# Reshaping a minibinder against a PadR domain

The target was the transcription regulator PadR N-terminal domain-containing protein from Nocardiaceae.

Target sequence: MGSLSGSAMLDCGLLLLLAERPDHGYSLRDRLEKFGLHIHDEPGVLYRRLHVLERRGLIEHCLHRSSRGPTRKVYSATAVGMAELDNQASSLRDTFGIIRQWLIAHSDLIADDVDR

Starting binder: MSLSEVLESAREILEKARNGDLDPDEMFRKYIDPALSFLYHDVGIDPDDEDDPKTNLFHAIENFFSDLAAGELNEEYEDELEEAVEELE

Here is the predicted structure of the unmutated complex.
């Protein structure tokens, strides 16, 4: 959180959502938005981040070949991805602790200003 | 947007691919995002429906862009997109 970039937060969100259930690429955009992770002003960023996660071995896609239609790509978290999600959860809990301490300190600072 | 306009967008994608005129950002903004959004949100396709030609078109467009965005052109996806368009004509 304090050290995570916007891309890192997007990657964390994608991995979490795919760990919850496998999904097609485009529908993940709606799930990210509902989670509060907005894709702004960068065309194709969703697909680029999915590719990066795949290269890292954290997710994979299954190609379902229909006899009458095009290949269907369904993404899912791998066993490596599930382990990384646990590591991300631990890191996020540590970061949340830091954020909480920061907010307490800021609240104390504002209280001092009001008294002055 | 209408299905007719989505089919036009798909034909433009194919023409640009064949001419080597492939700007991923322009293609996404101008053709791909509007088409996928219309099919997914307005038409309300079921992504898992193996028998719906509109769902086939959705996957064909998405597969093409997924590879384009990764820098990996795939002739099979161009063929799949053409077939999906023809099925709806």
């Amino acid at each position: 959180m304090g050290s995570l970039s916007g891309s890192a937060m997007l990657d964390c969100g994608l991995l979490l959502l795919l760990a919850e259930r496998p999904d097609h690429g485009y529908s993940l955009r709606d799930r990210l938005e509902k989670f509060g992770l907005h894709i702004h002003d960068e065309p194709g960023v969703l697909y680029r981040r999915l590719h990066v996660l795949e290269r890292r071995g954290l997710i994979e896609h299954c190609l379902h070949r229909s006899s009458r239609g095009p290949t269907r790509k369904v993404y899912s978290a791998t066993a490596v991805g599930m382990a990384e999600l646990d590591n991300q959860a631990s890191s996020l809990r540590d970061t949340f602790g830091i954020i909480r301490q920061w907010l307490i300190a800021h609240s104390d600072l504002i209280a001092d200003d009001v008294d002055r | 947007m209408s299905l007719s306009e989505v089919l036009e967008s798909a034909r433009e994608i194919l023409e640009k691919a064949r001419n080597g005129d492939l700007d991923p950002d322009e293609m996404f903004r101008k053709y791909i995002d509007p088409a996928l959004s219309f099919l997914y949100h307005d038409v309300g396709i079921d992504p898992d429906d193996e028998d719906d030609p509109k769902t086939n078109l959705f996957h064909a467009i998405e597969n093409f862009f997924s590879d384009l965005a990764a820098g990996e052109l795939n002739e099979e996806y161009e063929d799949e997109l053409e077939e999906a368009v023809e099925e709806l004509e």

All structures and binding effects described here were computed rather than measured.

## Along the target's Y26 and Y47 helices

The first mutant, Y40L, replaced a tyrosine on binder helix 2 that lay against target Y26 and S27. Predicted affinity was essentially unchanged, and the starting design stayed. Leucine still touched target Y26 but no longer S27, suggesting that a smaller hydrophobic side chain could do the useful part of the job.

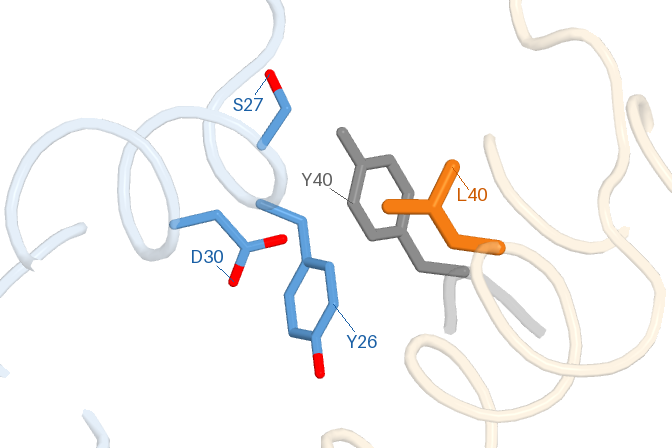
Y40L beside target Y26, S27 and D30, with the old side chain in gray, the new one in orange and target residues in blue. Throughout, dashed lines are the polar contacts of just the one model drawn; some don't hold up in repeat predictions, and the text doesn't count them.

E62R changed a helix 3 glutamate that hydrogen-bonded to the backbone of target G25 and Y26 and to the side chain of Y47. The mutant underperformed in silico. Arginine bonded instead to the backbone of target H24 and K73, keeping only a packing contact with Y47. Backbone amides at the start of a helix make a natural site for a carboxylate, and a long, positive side chain probably suited it poorly.

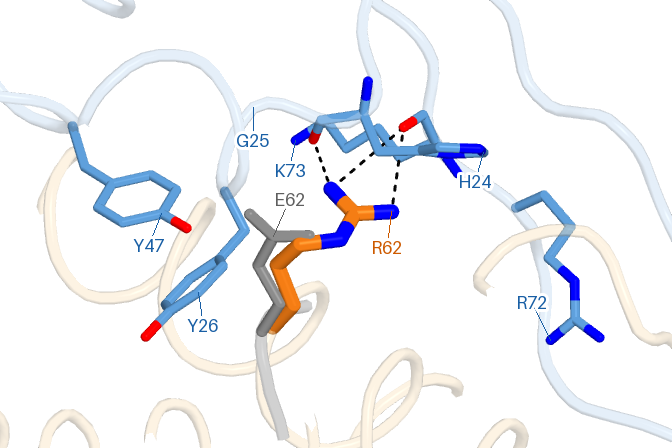
E62R with target H24, G25, Y26, Y47, R72 and K73.

Next door, N63Q lengthened a binder asparagine that bonded to the backbone of target T71. This was predicted to diminish binding. Glutamine lost that bond and leaned on target K73, so the extra methylene seemed to carry the amide past its partner.

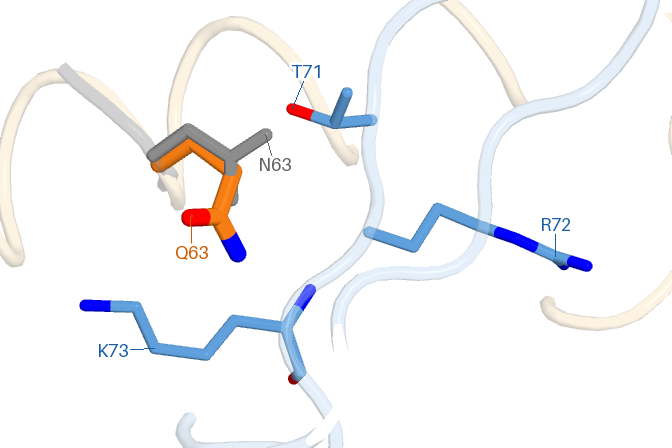
N63Q alongside target T71, R72 and K73.

Farther along helix 3, A70I enlarged an alanine that touched target H51. Predicted affinity was higher, and this became the best design so far. Isoleucine reached both H51 and R48 of the target, while binder S66 settled against target Y47. That last contact had also appeared in the preceding mutants, so the added nonpolar packing at position 70 was the likelier cause.

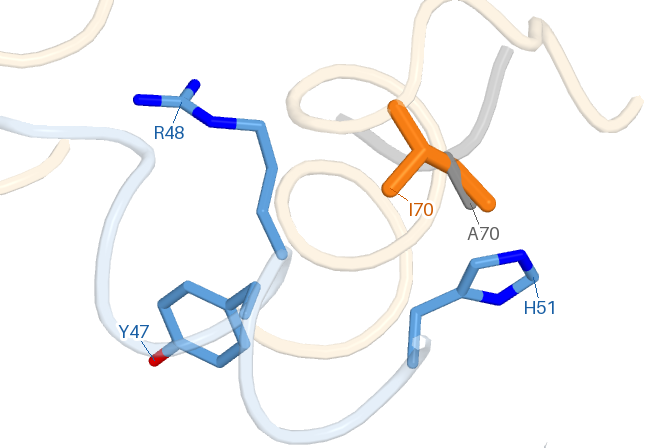
A70I facing target Y47, R48 and H51.

## The rim of the interface and the binder loop

With I70 in place came D48M+T55E+S66E. In the binder's loop, D48 had bonded to target H24; on helix 3, T55 had grazed target R72, and S66 had touched target Y47 and bonded to K73. The combination was expected to reduce affinity and was dropped. Its new contacts looked attractive: M48 met target V74, E55 formed a salt bridge with target R72, and E66 paired with target K73 and bonded to Y75. However, binder H59 and E62 lost their packing against target H24 and G25, respectively. That loosening, or the cost of stripping water from the new charges, may have outweighed the gains, though no single mutation could be blamed.

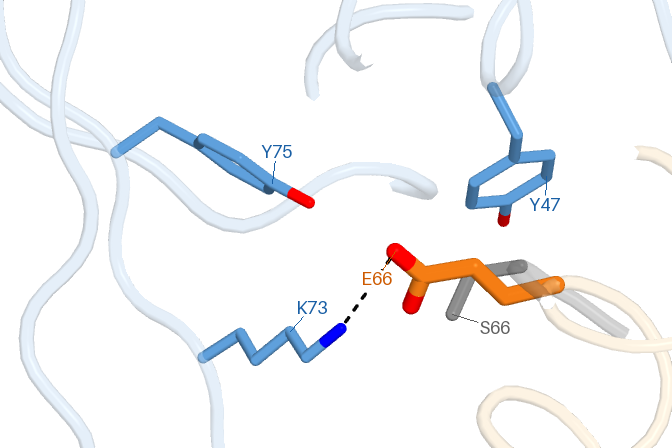
S66E with target Y47, K73 and Y75.

D33G+E50K removed a helix 2 aspartate paired with target R29 and reversed a loop charge that only skimmed target S66 and R72. The mutant performed about as well in silico as the best design so far and was not kept. G33 merely brushed target Y26, K50 stayed marginal to target R72, and binder D48 lost its bond to target H24. Neither that bond nor the exposed salt bridge appeared essential.

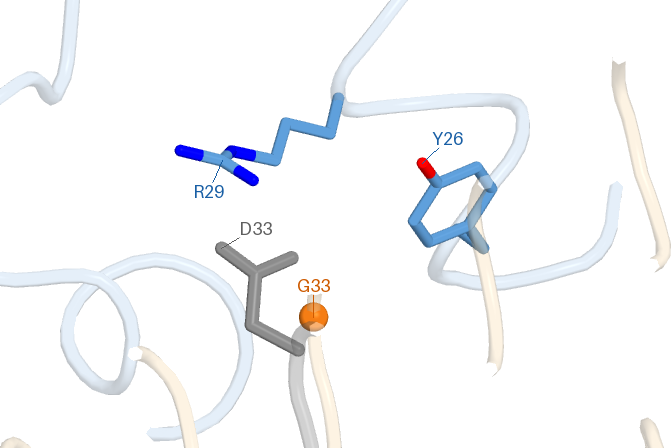
D33G near target Y26 and R29.

A69V added bulk to a binder alanine lying just within reach of target G44, Y47 and R48. Predicted affinity hardly moved, so alanine stayed. Valine made firmer contact with target G44 and R48, and the contacts did not explain why extra packing helped at position 70 but not here.

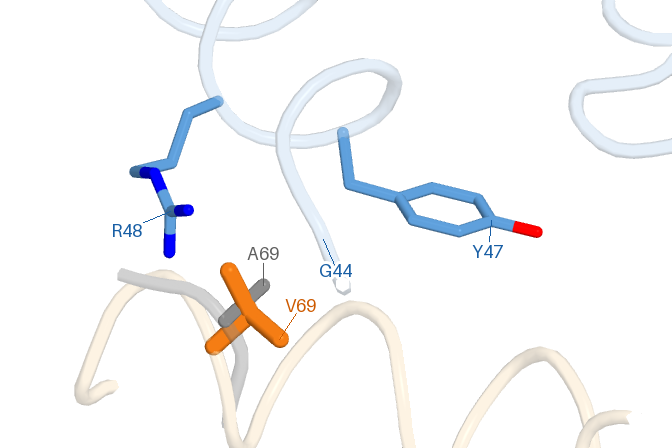
A69V opposite target G44, Y47 and R48.

In F58P+I70S+Y77F, the replaced binder residues were a phenylalanine resting on target Y26, the isoleucine spanning target R48 and H51, and a tyrosine lightly touching target L63 and K73. Predicted affinity was far lower. The complex could not be modelled reliably, leaving no new contacts to interpret. Proline could have disrupted helix 3 while removing an aromatic contact, and serine would have surrendered the isoleucine's packing, but the mutations were not tested separately.

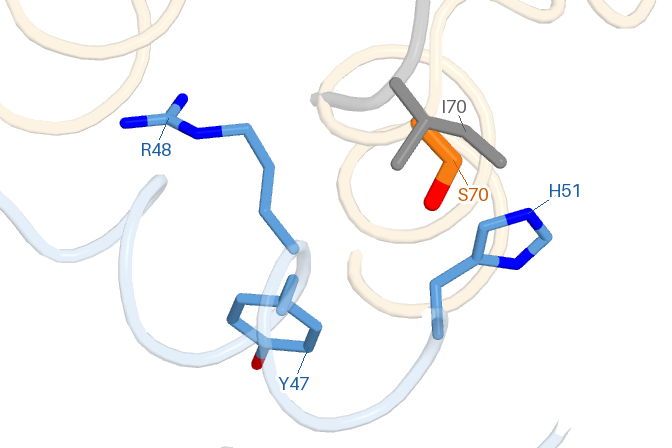
I70S with target Y47, R48 and H51.

D51M altered a loop aspartate that had no lasting contact with the target. No real change in binding was predicted, and the mutation was left behind. Methionine found target R68, but contact with a flexible arginine in a loop was probably worth little.

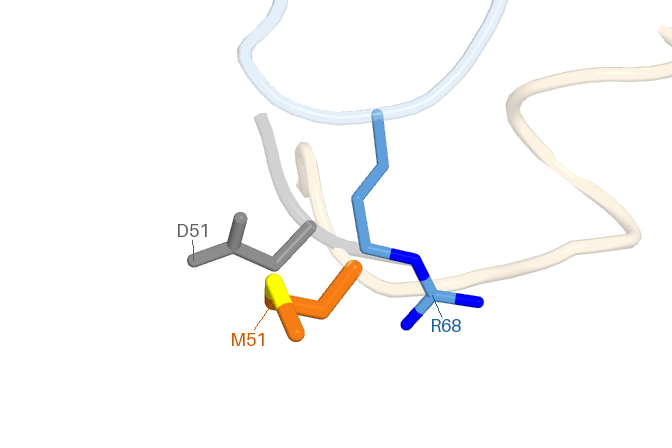
D51M next to target R68.

D49N neutralized a loop residue whose backbone bonded to target R72. It came out level in silico, and aspartate was retained. Asparagine only grazed R72 and binder D48 let go of target H24, while binder F58 gained contact with that histidine. The loop's polar contacts seemed easy to trade away.

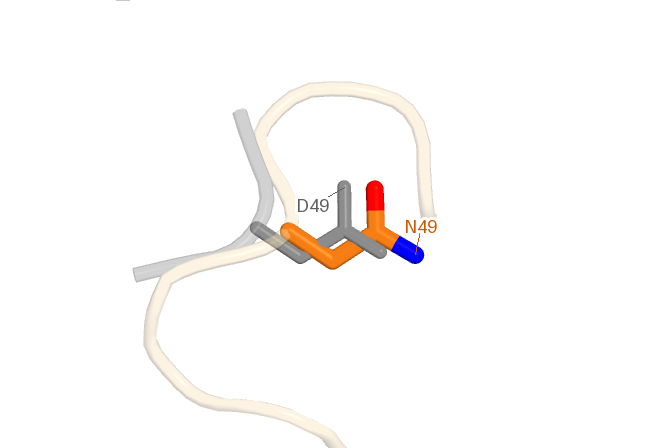
D49N, with no target residue close enough to be drawn.

D49Y+H59E changed the same aspartate, with its backbone bond to target R72, together with a helix 3 histidine nestled against target H24 and R72. The pair was predicted to diminish binding sharply, and no trustworthy bound arrangement emerged. Since position 49 had tolerated asparagine, loss of the histidine was a plausible cause, but a bulky tyrosine might also have distorted the loop.

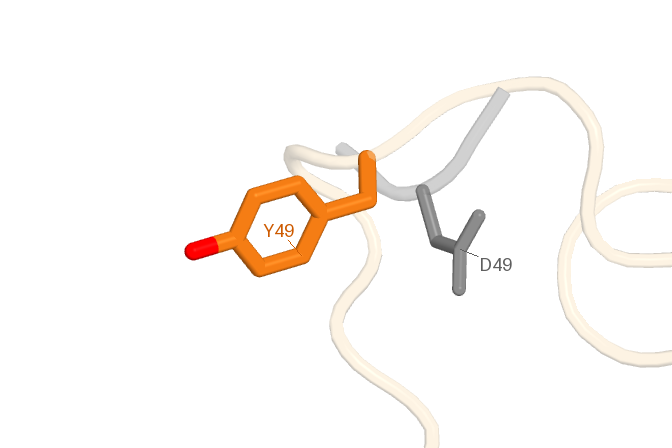
D49Y, with the mutant laid onto the earlier design's pose and no target residue near enough to be drawn.

## Around target Y26 and the P70 to K73 segment

E62L+N63Y+E80A replaced several polar binder residues at once. E62 had bonded to target Y47 and the Y26 backbone, N63 to the backbone of target T71, and E80, on helix 4, to T71 while touching target P70. Predicted affinity was about the same, and none of these mutations was carried forward. Leucine lay against target H24, Y26 and Y47; tyrosine covered target R72 and K73 and bonded to the K73 backbone; alanine still touched P70. New packing may have compensated for the lost hydrogen bonds, so an acid at position 62 was not obligatory in this combination.

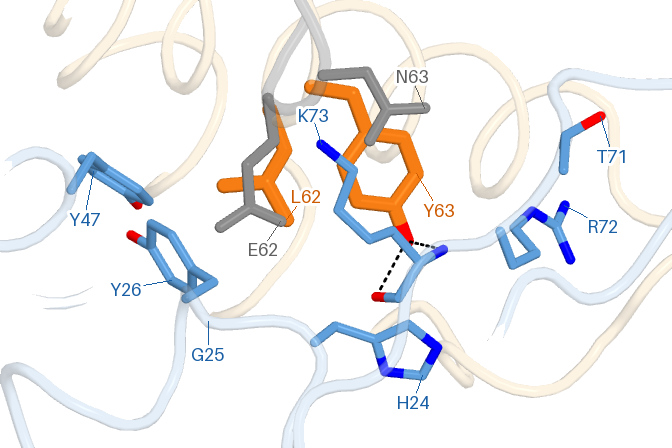
E62L+N63Y among target H24, G25, Y26, Y47, T71, R72 and K73.

Y40F+E50P took the hydroxyl off the binder tyrosine contacting target Y26 and S27, and replaced the loop glutamate that skimmed target S66 and R72. The mutant neither outperformed nor underperformed in silico and was set aside. Phenylalanine preserved the ring's contacts and proline remained peripheral, suggesting that neither the hydroxyl nor the charge contributed much.

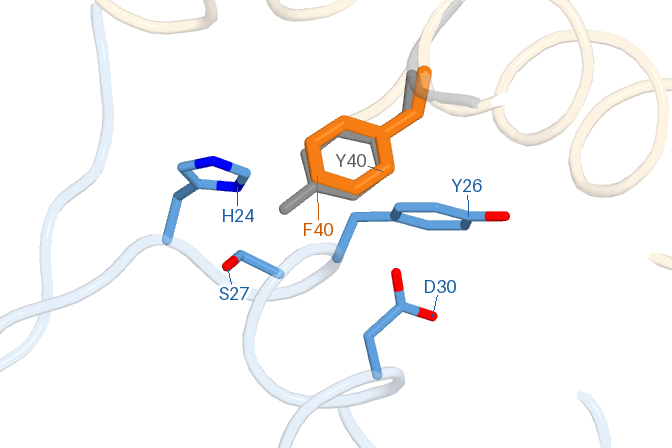
Y40F with target H24, Y26, S27 and D30.

D33N removed the charge from the binder's salt bridge to target R29. It was expected to leave affinity much as it was, and was not adopted. Asparagine hydrogen-bonded to the same arginine, apparently an adequate substitute at a position that had already tolerated glycine.

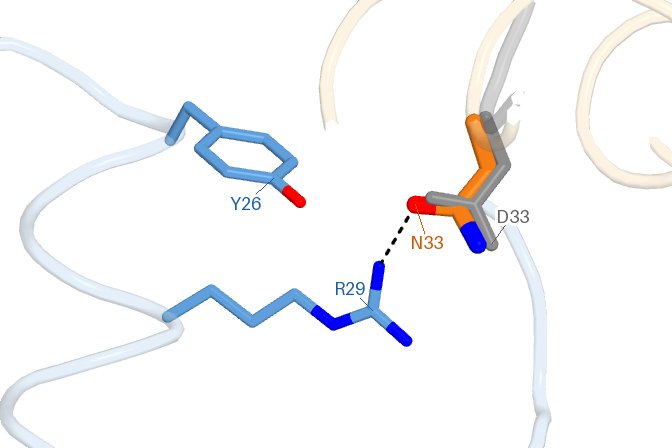
D33N beside target Y26 and R29.

D33H+E62D exchanged that partner of target R29 for histidine and shortened the glutamate lying against target G25, Y26 and Y47. This mutant outperformed the best design so far in silico and took its place. H33 touched and hydrogen-bonded to target Y26. D62 bonded to the backbone of target G25 and Y26 and kept the bond to Y47, while binder A69 and E80 gained packing against target Y47 and T71, respectively. The histidine may have enclosed Y26 better, and the shorter acid may have let helix 3 sit closer, but their contributions could not be separated.

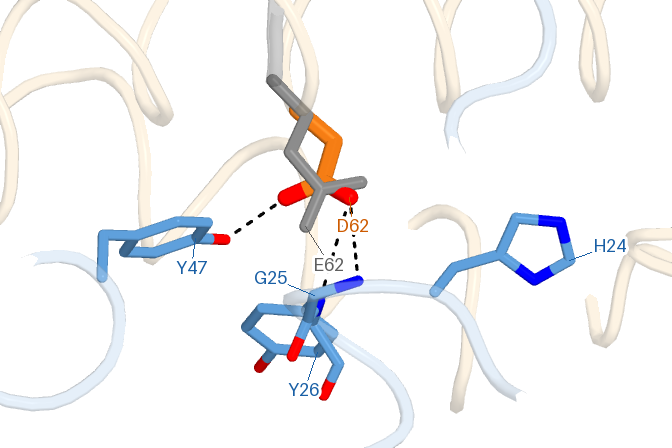
E62D with target H24, G25, Y26 and Y47.

On that background, Y40L+P47I+T55V replaced the tyrosine then touching target Y26, S27 and D30, a loop proline grazing target H24, S27 and R72, and a threonine at the fringe of R72. Together they were predicted to boost binding, and all were carried forward. I47 rested against target H24 and bonded through its backbone to R72, L40 kept only target Y26, and V55 remained marginal. Binder F28, H33 and S37 also gained contacts with Y26. Because Y40L alone had been neutral in the starting design, the benefit probably involved the other mutations, perhaps through a loop that fitted better around target H24.

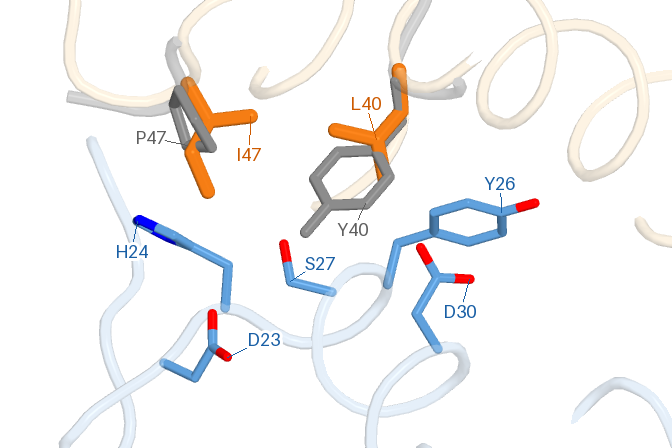
Y40L+P47I near target D23, H24, Y26, S27 and D30.

## The target loop around R68

E50P+N56W+E78L changed the loop glutamate near target S66 and R72, a helix 3 asparagine that touched target P70 and bonded to R72, and a helix 4 glutamate with no persistent target contact. Predicted affinity held steady, so the best design so far stood. Tryptophan spread across target R68, G69 and P70, while P50 and L78 offered little or no contact. Binder D48 gained a salt bridge to R72, but the bonds to that arginine from binder positions 47, 49 and 56 disappeared, as did the pairing of binder D25 with target R48. Gains and losses apparently cancelled.

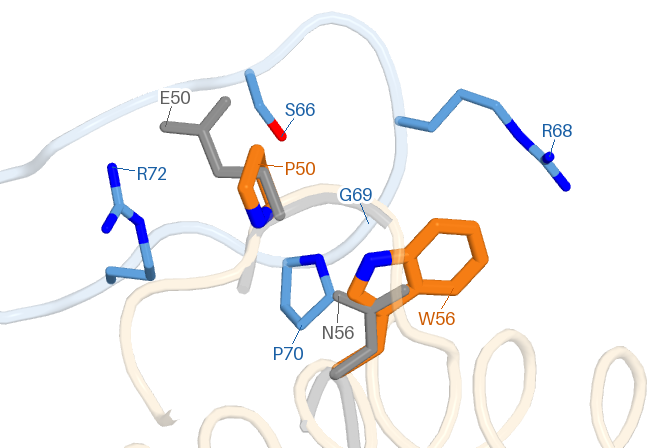
N56W+E50P with target S66, R68, G69, P70 and R72.

I13V+N56W trimmed a helix 1 isoleucine away from the interface and again replaced the asparagine contacting target P70 and R72. The result was a tie in silico, and neither mutation was retained. Tryptophan covered target R68 through P70 as before. Target R72 formed salt bridges with binder D48 and E50 but lost its bonds to the backbone of binder I47 and D49. Seeing a similar exchange with different accompanying mutations suggested that tryptophan rearranged this edge without improving it.

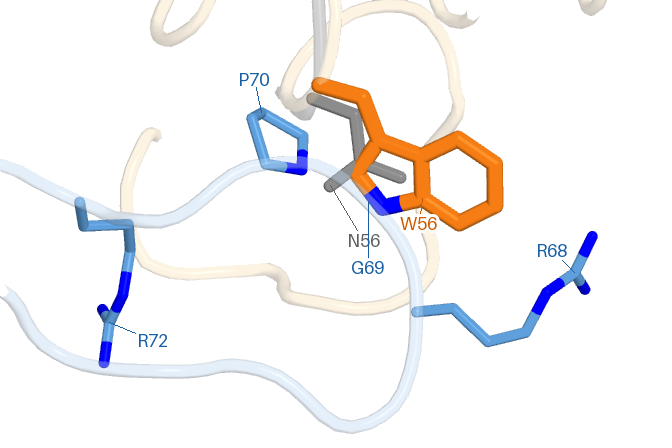
N56W against target R68, G69, P70 and R72.

## The whole interface

The best design overall carried D33H+Y40L+P47I+T55V+E62D+A70I. Its predicted affinity was far higher than that of the starting design, and its interface was modelled with confidence.

Final binder: MSLSEVLESAREILEKARNGDLDPDEMFRKYIHPALSFLLHDVGIDIDDEDDPKVNLFHAIDNFFSDLAIGELNEEYEDELEEAVEELE

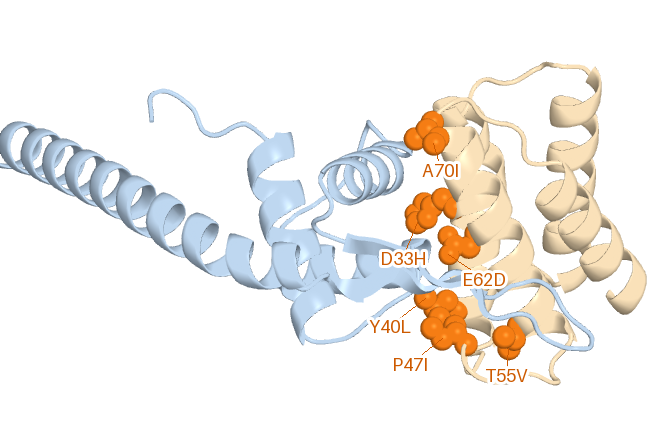
The whole final complex, with the target in pale blue, the binder in pale orange and the side chains that differ from the start as orange spheres.

The predictions favored a binder that surrounded target Y26, here with F28, H33, L36, L40 and F58, and covered target Y47 with helix 3 residues including F65. Between those tyrosines, the preferred design placed a short acid at binder position 62, in company with histidine at 33, to meet the backbone of target G25 and Y26. Binder position 63 fared best with a side chain able to bond to the target backbone, as asparagine did at T71. At the edges, the predictions favored isoleucine at binder position 70, against target R48 and H51, and the hydrophobic set of L40, I47 and V55, with I47 against target H24.

The models argued against arginine at binder position 62, glutamine at 63, and the combination that added acids at 55 and 66 with methionine at 48. The largest predicted losses came from combinations that put proline into helix 3 or replaced H59, making binder F58 and H59 prudent to preserve. Extra salt bridges at the rim and more contact with the target's R68 loop brought no predicted benefit.